A tyrosine near the end of a helix is the landmark of this site, its ring lying among hydrophobic side chains and acidic aspartates. It belongs to the target, a helix-turn-helix protein or one domain of it, and the binder is a nanobody. All structures and binding outcomes here are computed predictions, and none comes from an experiment.

Target sequence: MSNFGDRLRELRKLNKITQKQLSIDIHISERGVQSYESNEKKPGLDVLIALSDYFNVSLDYLAGLSDNPKINK

Starting nanobody: EVQLVESGGGLVQAGGSLRLFCAASGFTFGYLKIAWLRQAPGKRREWVALIASEDNTEYADSVKDRFTISRDNAKNTVSLQMNSLKPEDTAIYFCARKFMSSYNLWGQGTQVTVSS

Structure prediction before any mutation:
Amino acid sequence: MSNFGDRLRELRKLNKITQKQLSIDIHISERGVQSYESNEKKPGLDVLIALSDYFNVSLDYLAGLSDNPKINK
Amino acid sequence: EVQLVESGGGLVQAGGSLRLFCAASGFTFGYLKIAWLRQAPGKRREWVALIASEDNTEYADSVKDRFTISRDNAKNTVSLQMNSLKPEDTAIYFCARKFMSSYNLWGQGTQVTVSS
Repeated sequence: MSNFGDRLRELRKLNKITQKQLSIDIHISERGVQSYESNEKKPGLDVLIALSDYFNVSLDYLAGLSDNPKINK
Repeated sequence: EVQLVESGGGLVQAGGSLRLFCAASGFTFGYLKIAWLRQAPGKRREWVALIASEDNTEYADSVKDRFTISRDNAKNTVSLQMNSLKPEDTAIYFCARKFMSSYNLWGQGTQVTVSS
């Protein structure tokens, strides 16, 4: 079972980026990153797009609709 | 702290080649989008090349077929192979991490000078 919070944490760890550094890089609070990764909060569209662009992975992957992270053009 | 550091710049004669390297510390490149840009004396910084994946590279028209961007995730580096260099290629070359329509991390740059 892959949900948004688990996939975000996995992506962040794969790139060896701390929650603090991610929050700085995409302009949200560190608490916000923690809340997304723990599934306490769900992201809005703007945060989801920012994460998709930042990690260069598809929205389908982040949403758990696909196991393929590659972005289709 | 996260950093990008360029290396490999120098003086080369026209027609020659150089290979630039961009190393990341504090994070790994992985899937991240990395670009090379350059700034010639008295000119605006211009985009040179972008790597999004092994199969997704893009180049400015002025360097197409002469420059090749590549990524080595085992070494956590991105490189720019520059062949058939011209005096017009003289510039400070920067690597940068792309985020949305901008860049959110920059190296300090490495000087490339191509003599005629």

Numbering runs sequentially along each chain and follows no antibody scheme.

In the starting model, the nanobody's CDR1 loop runs from target L14, N15 and K16 across to target D53, F55 and N56, the last of which also hydrogen-bonds to the CDR2 backbone. From CDR3, R97 and F99 both meet the target's tyrosine, Y54. Each variant is made from, and compared with, the best design so far, called the parent.

## T28N/Y31F/S102G

Does T28N/Y31F/S102G raise predicted binding? It does, and this variant becomes the parent.

Binder N28 keeps the threonine's hydrogen bonds to target L14 and N15, and binder F31 keeps the backbone bond to target N56. Position 102 has no steady contact before or after. Binder M100 newly touches target I49, but no single replacement can be credited.

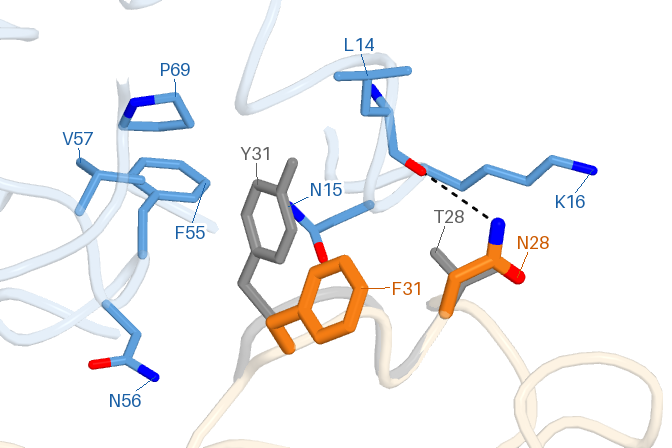
T28N and Y31F near target L14, N15, K16 and N56, with old side chains gray, new ones orange and target residues blue. These views use one predicted model apiece and draw its polar contacts as dashes; a bond that most other predictions lack is treated as absent in the text.

## G30I

Compared with the parent, does G30I improve binding? No, predicted binding declines, and the parent stays.

Isoleucine only grazes target N15, as glycine does, while binder F31 gains a contact with target L14. These contacts do not explain the decline.

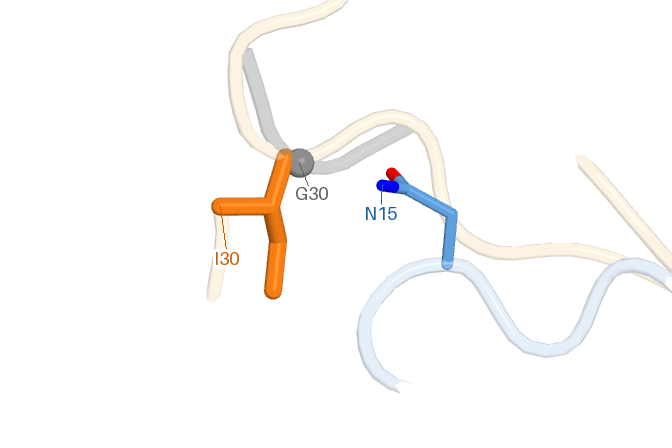
G30I beside target N15.

## N56K

Is N56K in the binder's CDR2 likely to be harmful? Yes, predicted binding falls steeply, and the replacement is dropped.

The asparagine brushes target K73, whereas lysine finds no steady partner. Binder S53 and E54 gain bonds to target N56 and K70, but binder A52 and L32 lose their hold on target N56 and N15. Repulsion between the new lysine and target K73 may rearrange the loop.

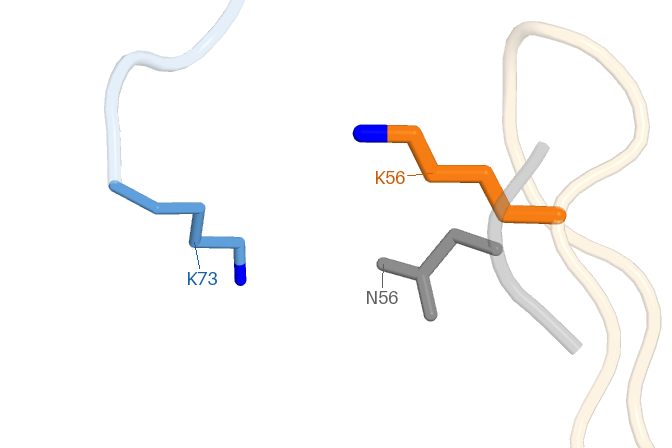
Binder N56K beside target K73.

## R97N/F99E

What is the net effect of R97N/F99E? A large net loss in predicted binding, so the parent stands.

In the parent's CDR3, R97 forms a salt bridge with target D25 and leans on Y54, while F99 nestles among target I26, A50 and Y54. The variant cannot be placed reliably. It removes a positive charge and puts a carboxylate at a hydrophobic patch, and either could be costly.

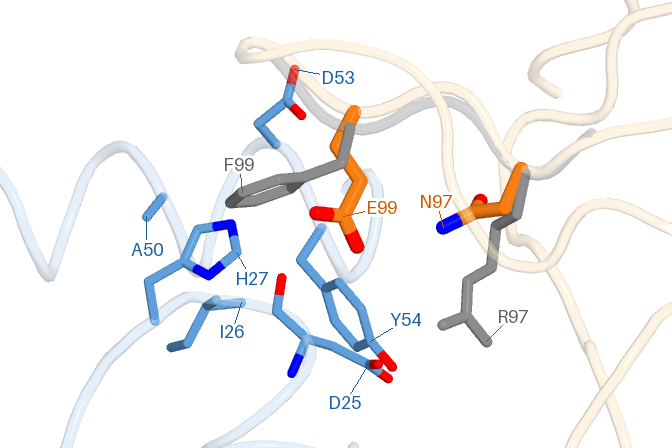
R97N/F99E laid onto the parent's pose, near target D25, I26, A50 and Y54.

## F31N

How does F31N affect the thermodynamic favourability of binding? It is predicted to go up, and N31 is carried forward.

Both residues at this CDR1 position bond through their backbone to target N56, so the contacts leave the gain unexplained. Possibly a small polar side chain is easier to accommodate than a ring with no steady packing partner.

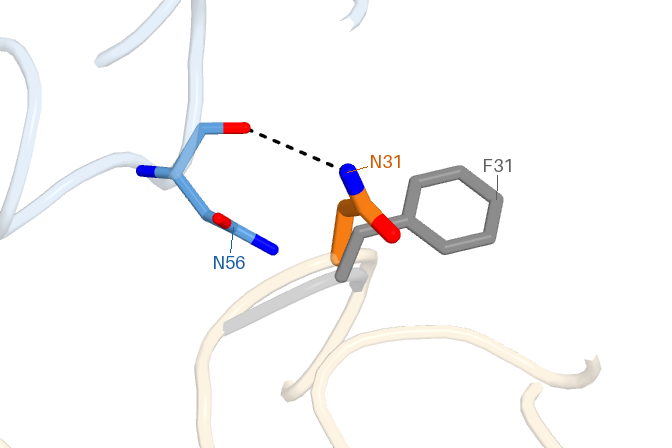
F31N beside target N56.

## G30I alongside N31

What is G30I likely to do now that its neighbour is asparagine? Likely nothing: predicted binding is about the same, and the parent is kept.

Where glycine only skims target N15, I30 makes a backbone hydrogen bond to it and rests against target L14. Binder N28 also adds a backbone bond to target N15. The same replacement can thus behave differently in a new parent, and extra contacts need not bring a gain.

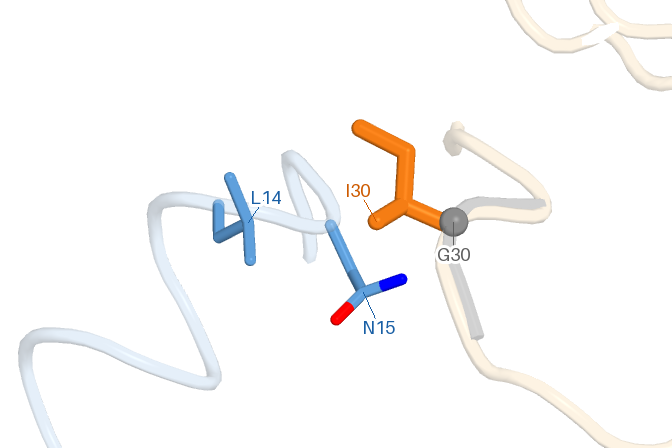
G30I beside target L14 and N15.

## G26R/L32H/K33T

Does G26R/L32H/K33T raise predicted binding? It doesn't; it lowers it sharply, and the variant is discarded.

In the parent's CDR1, G26 lies at the fringe by target K16, L32 sits against target N15 and F55, and K33 pairs with target D53. The variant has no dependable pose. Losing the glycine, the hydrophobic leucine or the positive charge could each contribute.

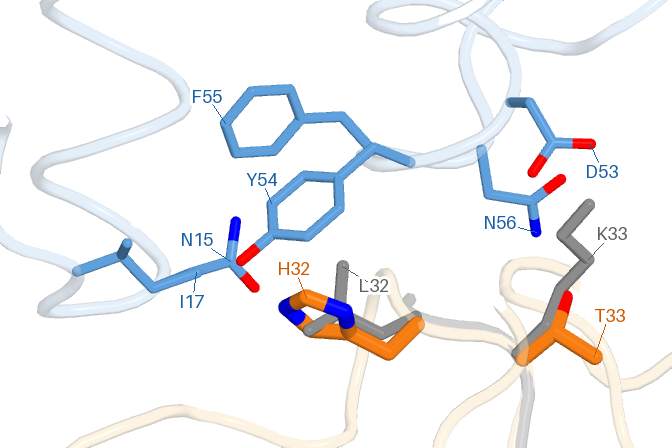
L32H and K33T laid onto the parent's pose, near target N15, D53, F55 and N56.

## N31I

Does the N31I variant improve on the parent? No, predicted binding declines greatly, and N31 stays.

Isoleucine trades the backbone bond to target N56 for contacts with target N15, I17, Y54 and F55. Binder M100 reaches target A50, but binder N28 loses its hydrogen bonds to target L14 and N15. The hydrophobic side chain seems to pull CDR1 out of its hydrogen-bonded register.

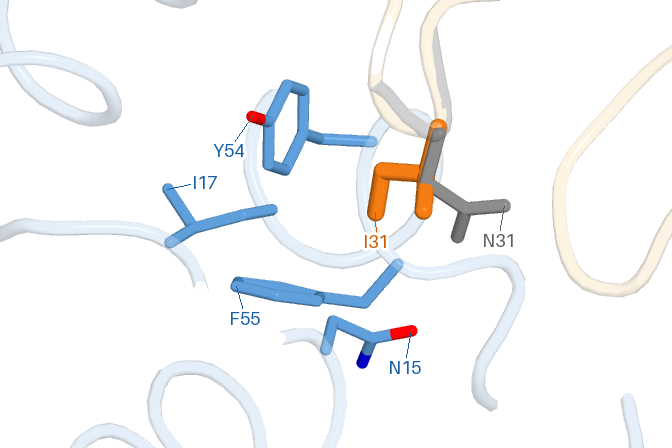
N31I near target N15, I17, Y54 and F55, with the parent laid onto the variant's pose.

## F99I

Is F99I likely to be harmful? Yes, it is predicted to be very harmful, and F99 is retained.

The CDR3 phenylalanine spans target I26, A50 and Y54, but isoleucine reaches only Y54. The salt bridge from binder R97 to target D25 also goes, as does binder V2's contact with target Q21, though some new contacts form. A shorter, branched side chain probably cannot cover this patch as the flat ring does.

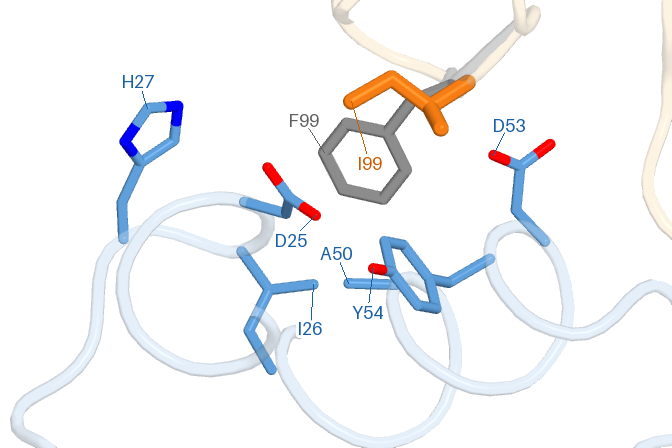
F99I among target D25, I26, A50 and Y54.

## G26F

What is the net effect of G26F? A heavy loss in predicted binding, leaving the parent unchanged.

Binder G26 hardly meets target K16, yet the variant has no reliable placement, so direct contacts offer no explanation. Glycine allows backbone angles that other residues resist, and the start of CDR1 may need them.

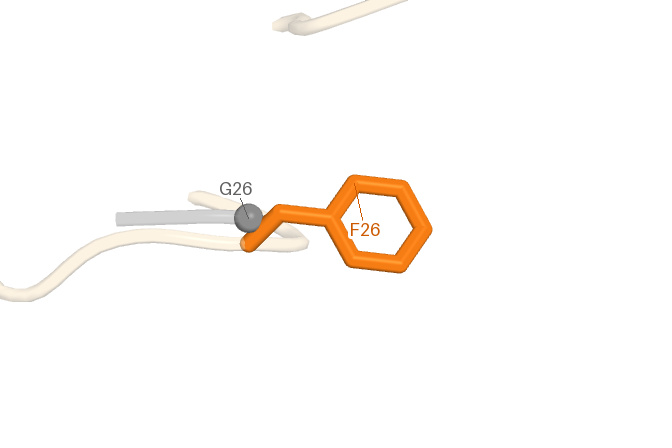
G26F laid onto the parent's pose, with no target residue close enough to draw.

## N31Y/K33N

How does N31Y/K33N affect the favourability of binding? It goes far down in the prediction, and neither replacement is kept.

No trustworthy pose emerges. In the parent, N31 bonds to target N56 and K33 forms a salt bridge with target D53. Tyrosine at 31 makes the same backbone bond in the starting design, so the lost lysine is the likelier cause, although this variant does not isolate it.

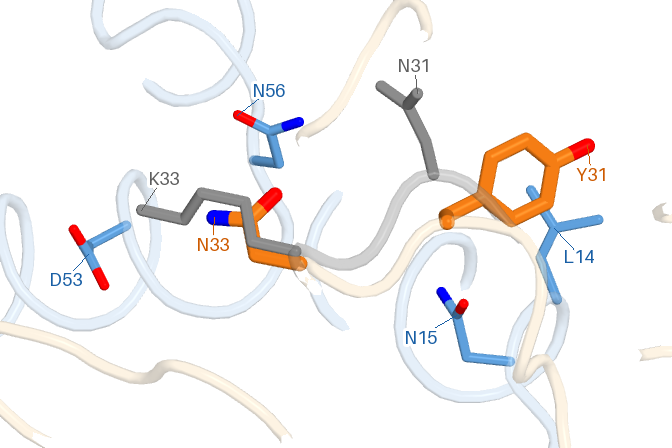
N31Y/K33N laid onto the parent's pose, near target L14, N15, D53 and N56.

## G26T

What is G26T likely to do to binding? It is predicted to diminish it severely, so G26 remains.

The glycine's faint contact with target K16 again gives way to an uncertain pose. Threonine is much smaller and more polar than phenylalanine, so their shared result suggests that the loop needs glycine itself.

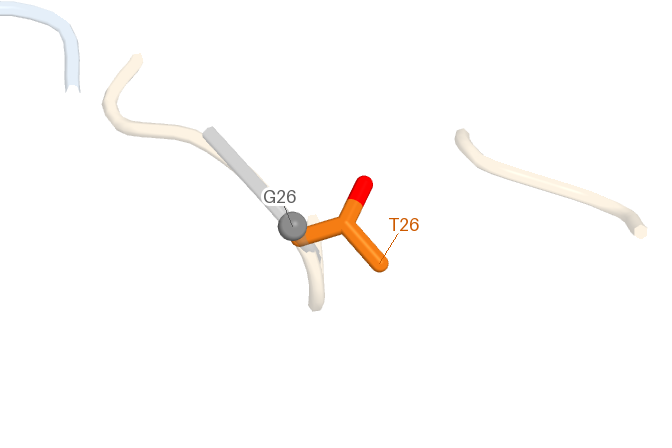
G26T laid onto the parent's pose, with no target residue near enough to show.

## N31W/N104D

Does N31W/N104D raise predicted binding? It doesn't; it lowers it greatly, and the parent holds.

Binder W31 keeps the backbone bond to target N56 and reaches target L11, V57 and P69. However, binder L32 leaves target N15 and F55, and binder K33 no longer lies against target D53. In CDR3, D104 puts a negative charge near target D25, which the asparagine only brushes. Displacement by the large ring and charge repulsion are both plausible causes.

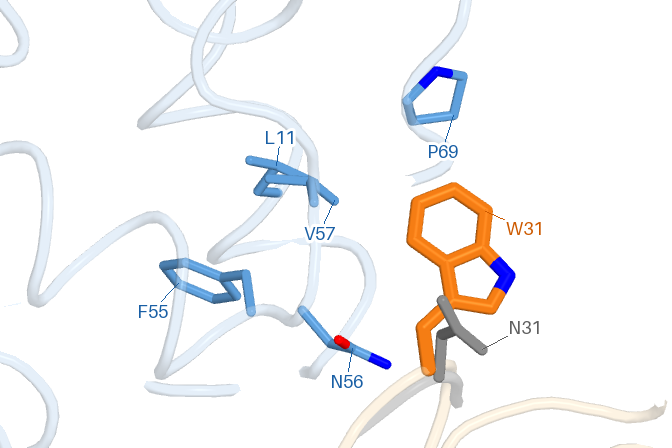
N31W near target L11, F55, N56, V57 and P69.

## F29I/G30I

Compared with the parent, does F29I/G30I improve binding? Yes, predicted binding improves, and this is the new parent.

Binder I30 again meets target L14 and, along with binder N28, gains a backbone bond to target N15. Binder K33 adds a hydrogen bond to the backbone of target D53. Position 29 only grazes target N15 either way. Since G30I alone is neutral in the same parent, F29I appears to matter, perhaps by reshaping CDR1, though whether it needs I30 is untested.

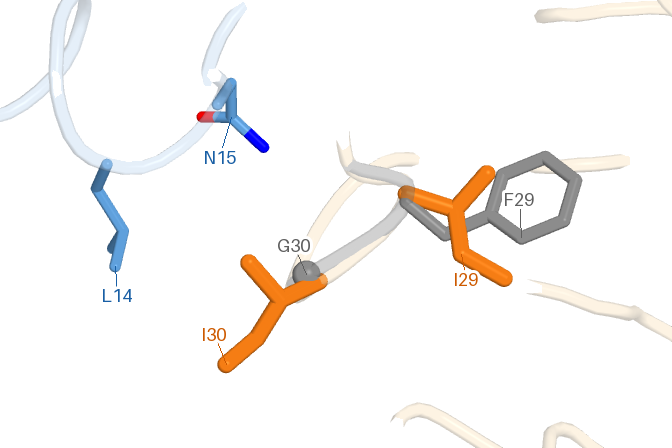
F29I/G30I beside target L14 and N15.

## N28M/N56S

Is N28M/N56S likely to be harmful? No, it is predicted to be about neutral, and the parent is kept.

Binder M28 loses the asparagine's hydrogen bond to the backbone of target L14, but preserves the main-chain bonds to target N15 and the packing against N15 and K16. Binder S56 hydrogen-bonds to target K73, where the asparagine rests against it. Position 28 may work mainly through its backbone, although the replacements could offset each other.

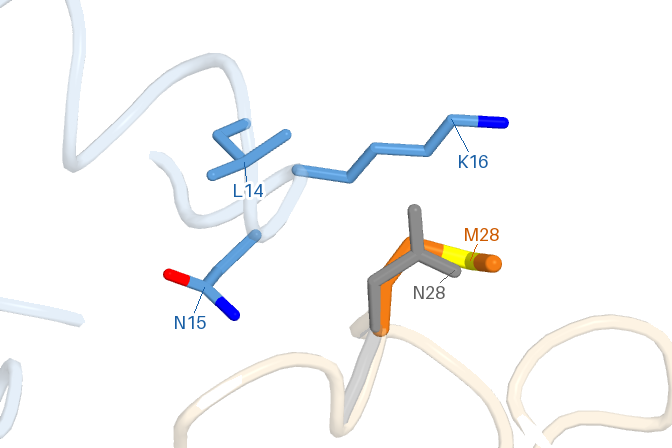
N28M beside target L14, N15 and K16.

## N31H/L32V

What is the net effect of N31H/L32V? A large loss in computed binding, and the variant is set aside.

The parent's N31 bonds to target N56 and its L32 bridges target N15 and F55, whereas the variant cannot be positioned with confidence. Valine may be too short for that span, or histidine may disturb the loop.

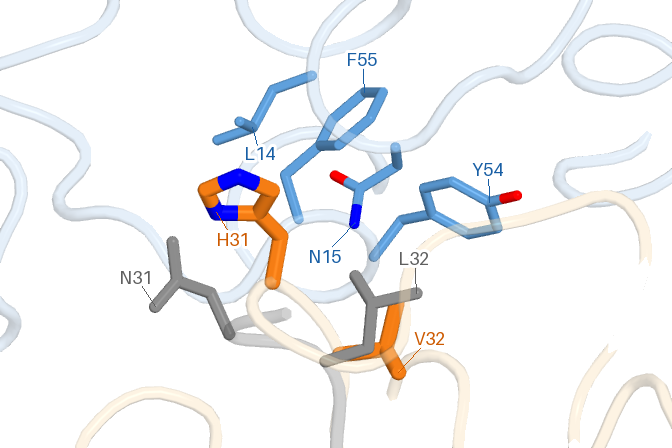
N31H/L32V laid onto the parent's pose, near target L14, N15, Y54 and F55.

## I30L/L32M

How does I30L/L32M affect the favourability of binding? It is essentially unaffected in the prediction, so the parent stays.

Binder L30 touches target L14 and N15, and binder M32 keeps the leucine's partners while adding target Y54. Binder F27 also reaches target I17. Against this, binder positions 28, 30 and 33 give up hydrogen bonds, so the added packing may simply balance the loss.

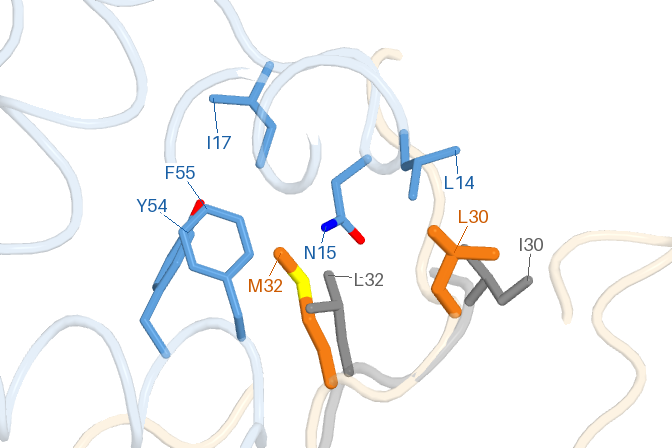
I30L/L32M near target L14, N15, I17, Y54 and F55.

## K33D

What is K33D likely to do to binding? It is predicted to diminish it drastically, and K33 is retained.

The lysine engages both the carboxylate and the backbone of target D53 and lies against target N56. With aspartate, no credible pose is found. A short acidic side chain probably repels target D53, which fits the losses in the variants carrying K33T and K33N, where the positive charge is also missing.

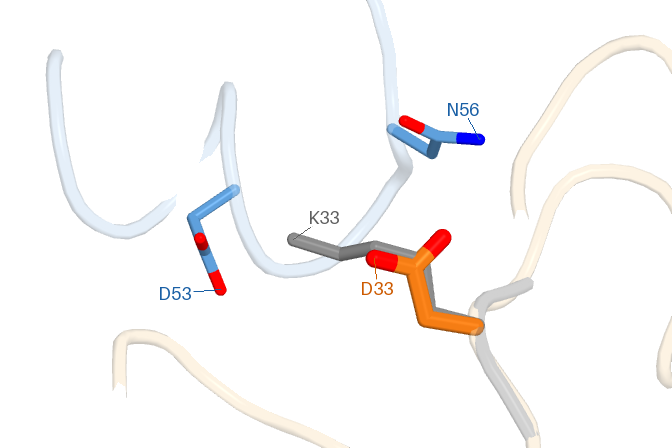
K33D laid onto the parent's pose, near target D53 and N56.

## What the target wants

The best design is the F29I/G30I variant, which carries T28N/F29I/G30I/Y31N/S102G relative to the start. It is predicted to bind far better than the starting nanobody, and its interface is modelled with confidence.

Final sequence: EVQLVESGGGLVQAGGSLRLFCAASGFNIINLKIAWLRQAPGKRREWVALIASEDNTEYADSVKDRFTISRDNAKNTVSLQMNSLKPEDTAIYFCARKFMSGYNLWGQGTQVTVSS

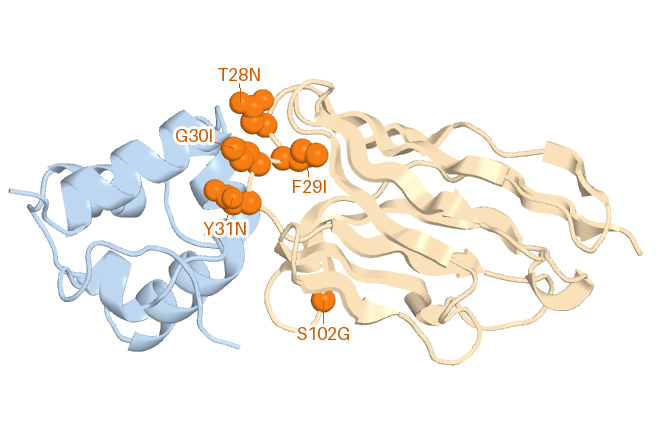
The whole final complex, with the target pale blue, the binder pale orange and side chains that differ from the start as orange spheres.

The predictions favour an aromatic ring flanked by positive charges. Phenylalanine at binder 99 covers target I26, A50 and Y54, and lysine at 33 pairs with target D53. Arginine at 97 pairs with target D25, though it is never replaced alone. Binder M100 extends the packing to target I49 and D53.

In CDR1, they favour a loop that keeps its backbone hydrogen bonds to target N15 and N56. The preferred residues are glycine at 26, isoleucines together at 29 and 30, and a small polar asparagine at 31. Leucine or methionine at 32 supplies hydrophobic contact with target F55, and position 28 appears more tolerant.

The predictions disfavour an acid at binder 33, lysine at binder 56, isoleucine at 31 or 99, and either tested replacement of G26. Acids at 99 and 104 are also suspect, though seen only in combination. New hydrophobic contacts are not expected to pay when they displace the loop's backbone bonds or a salt bridge.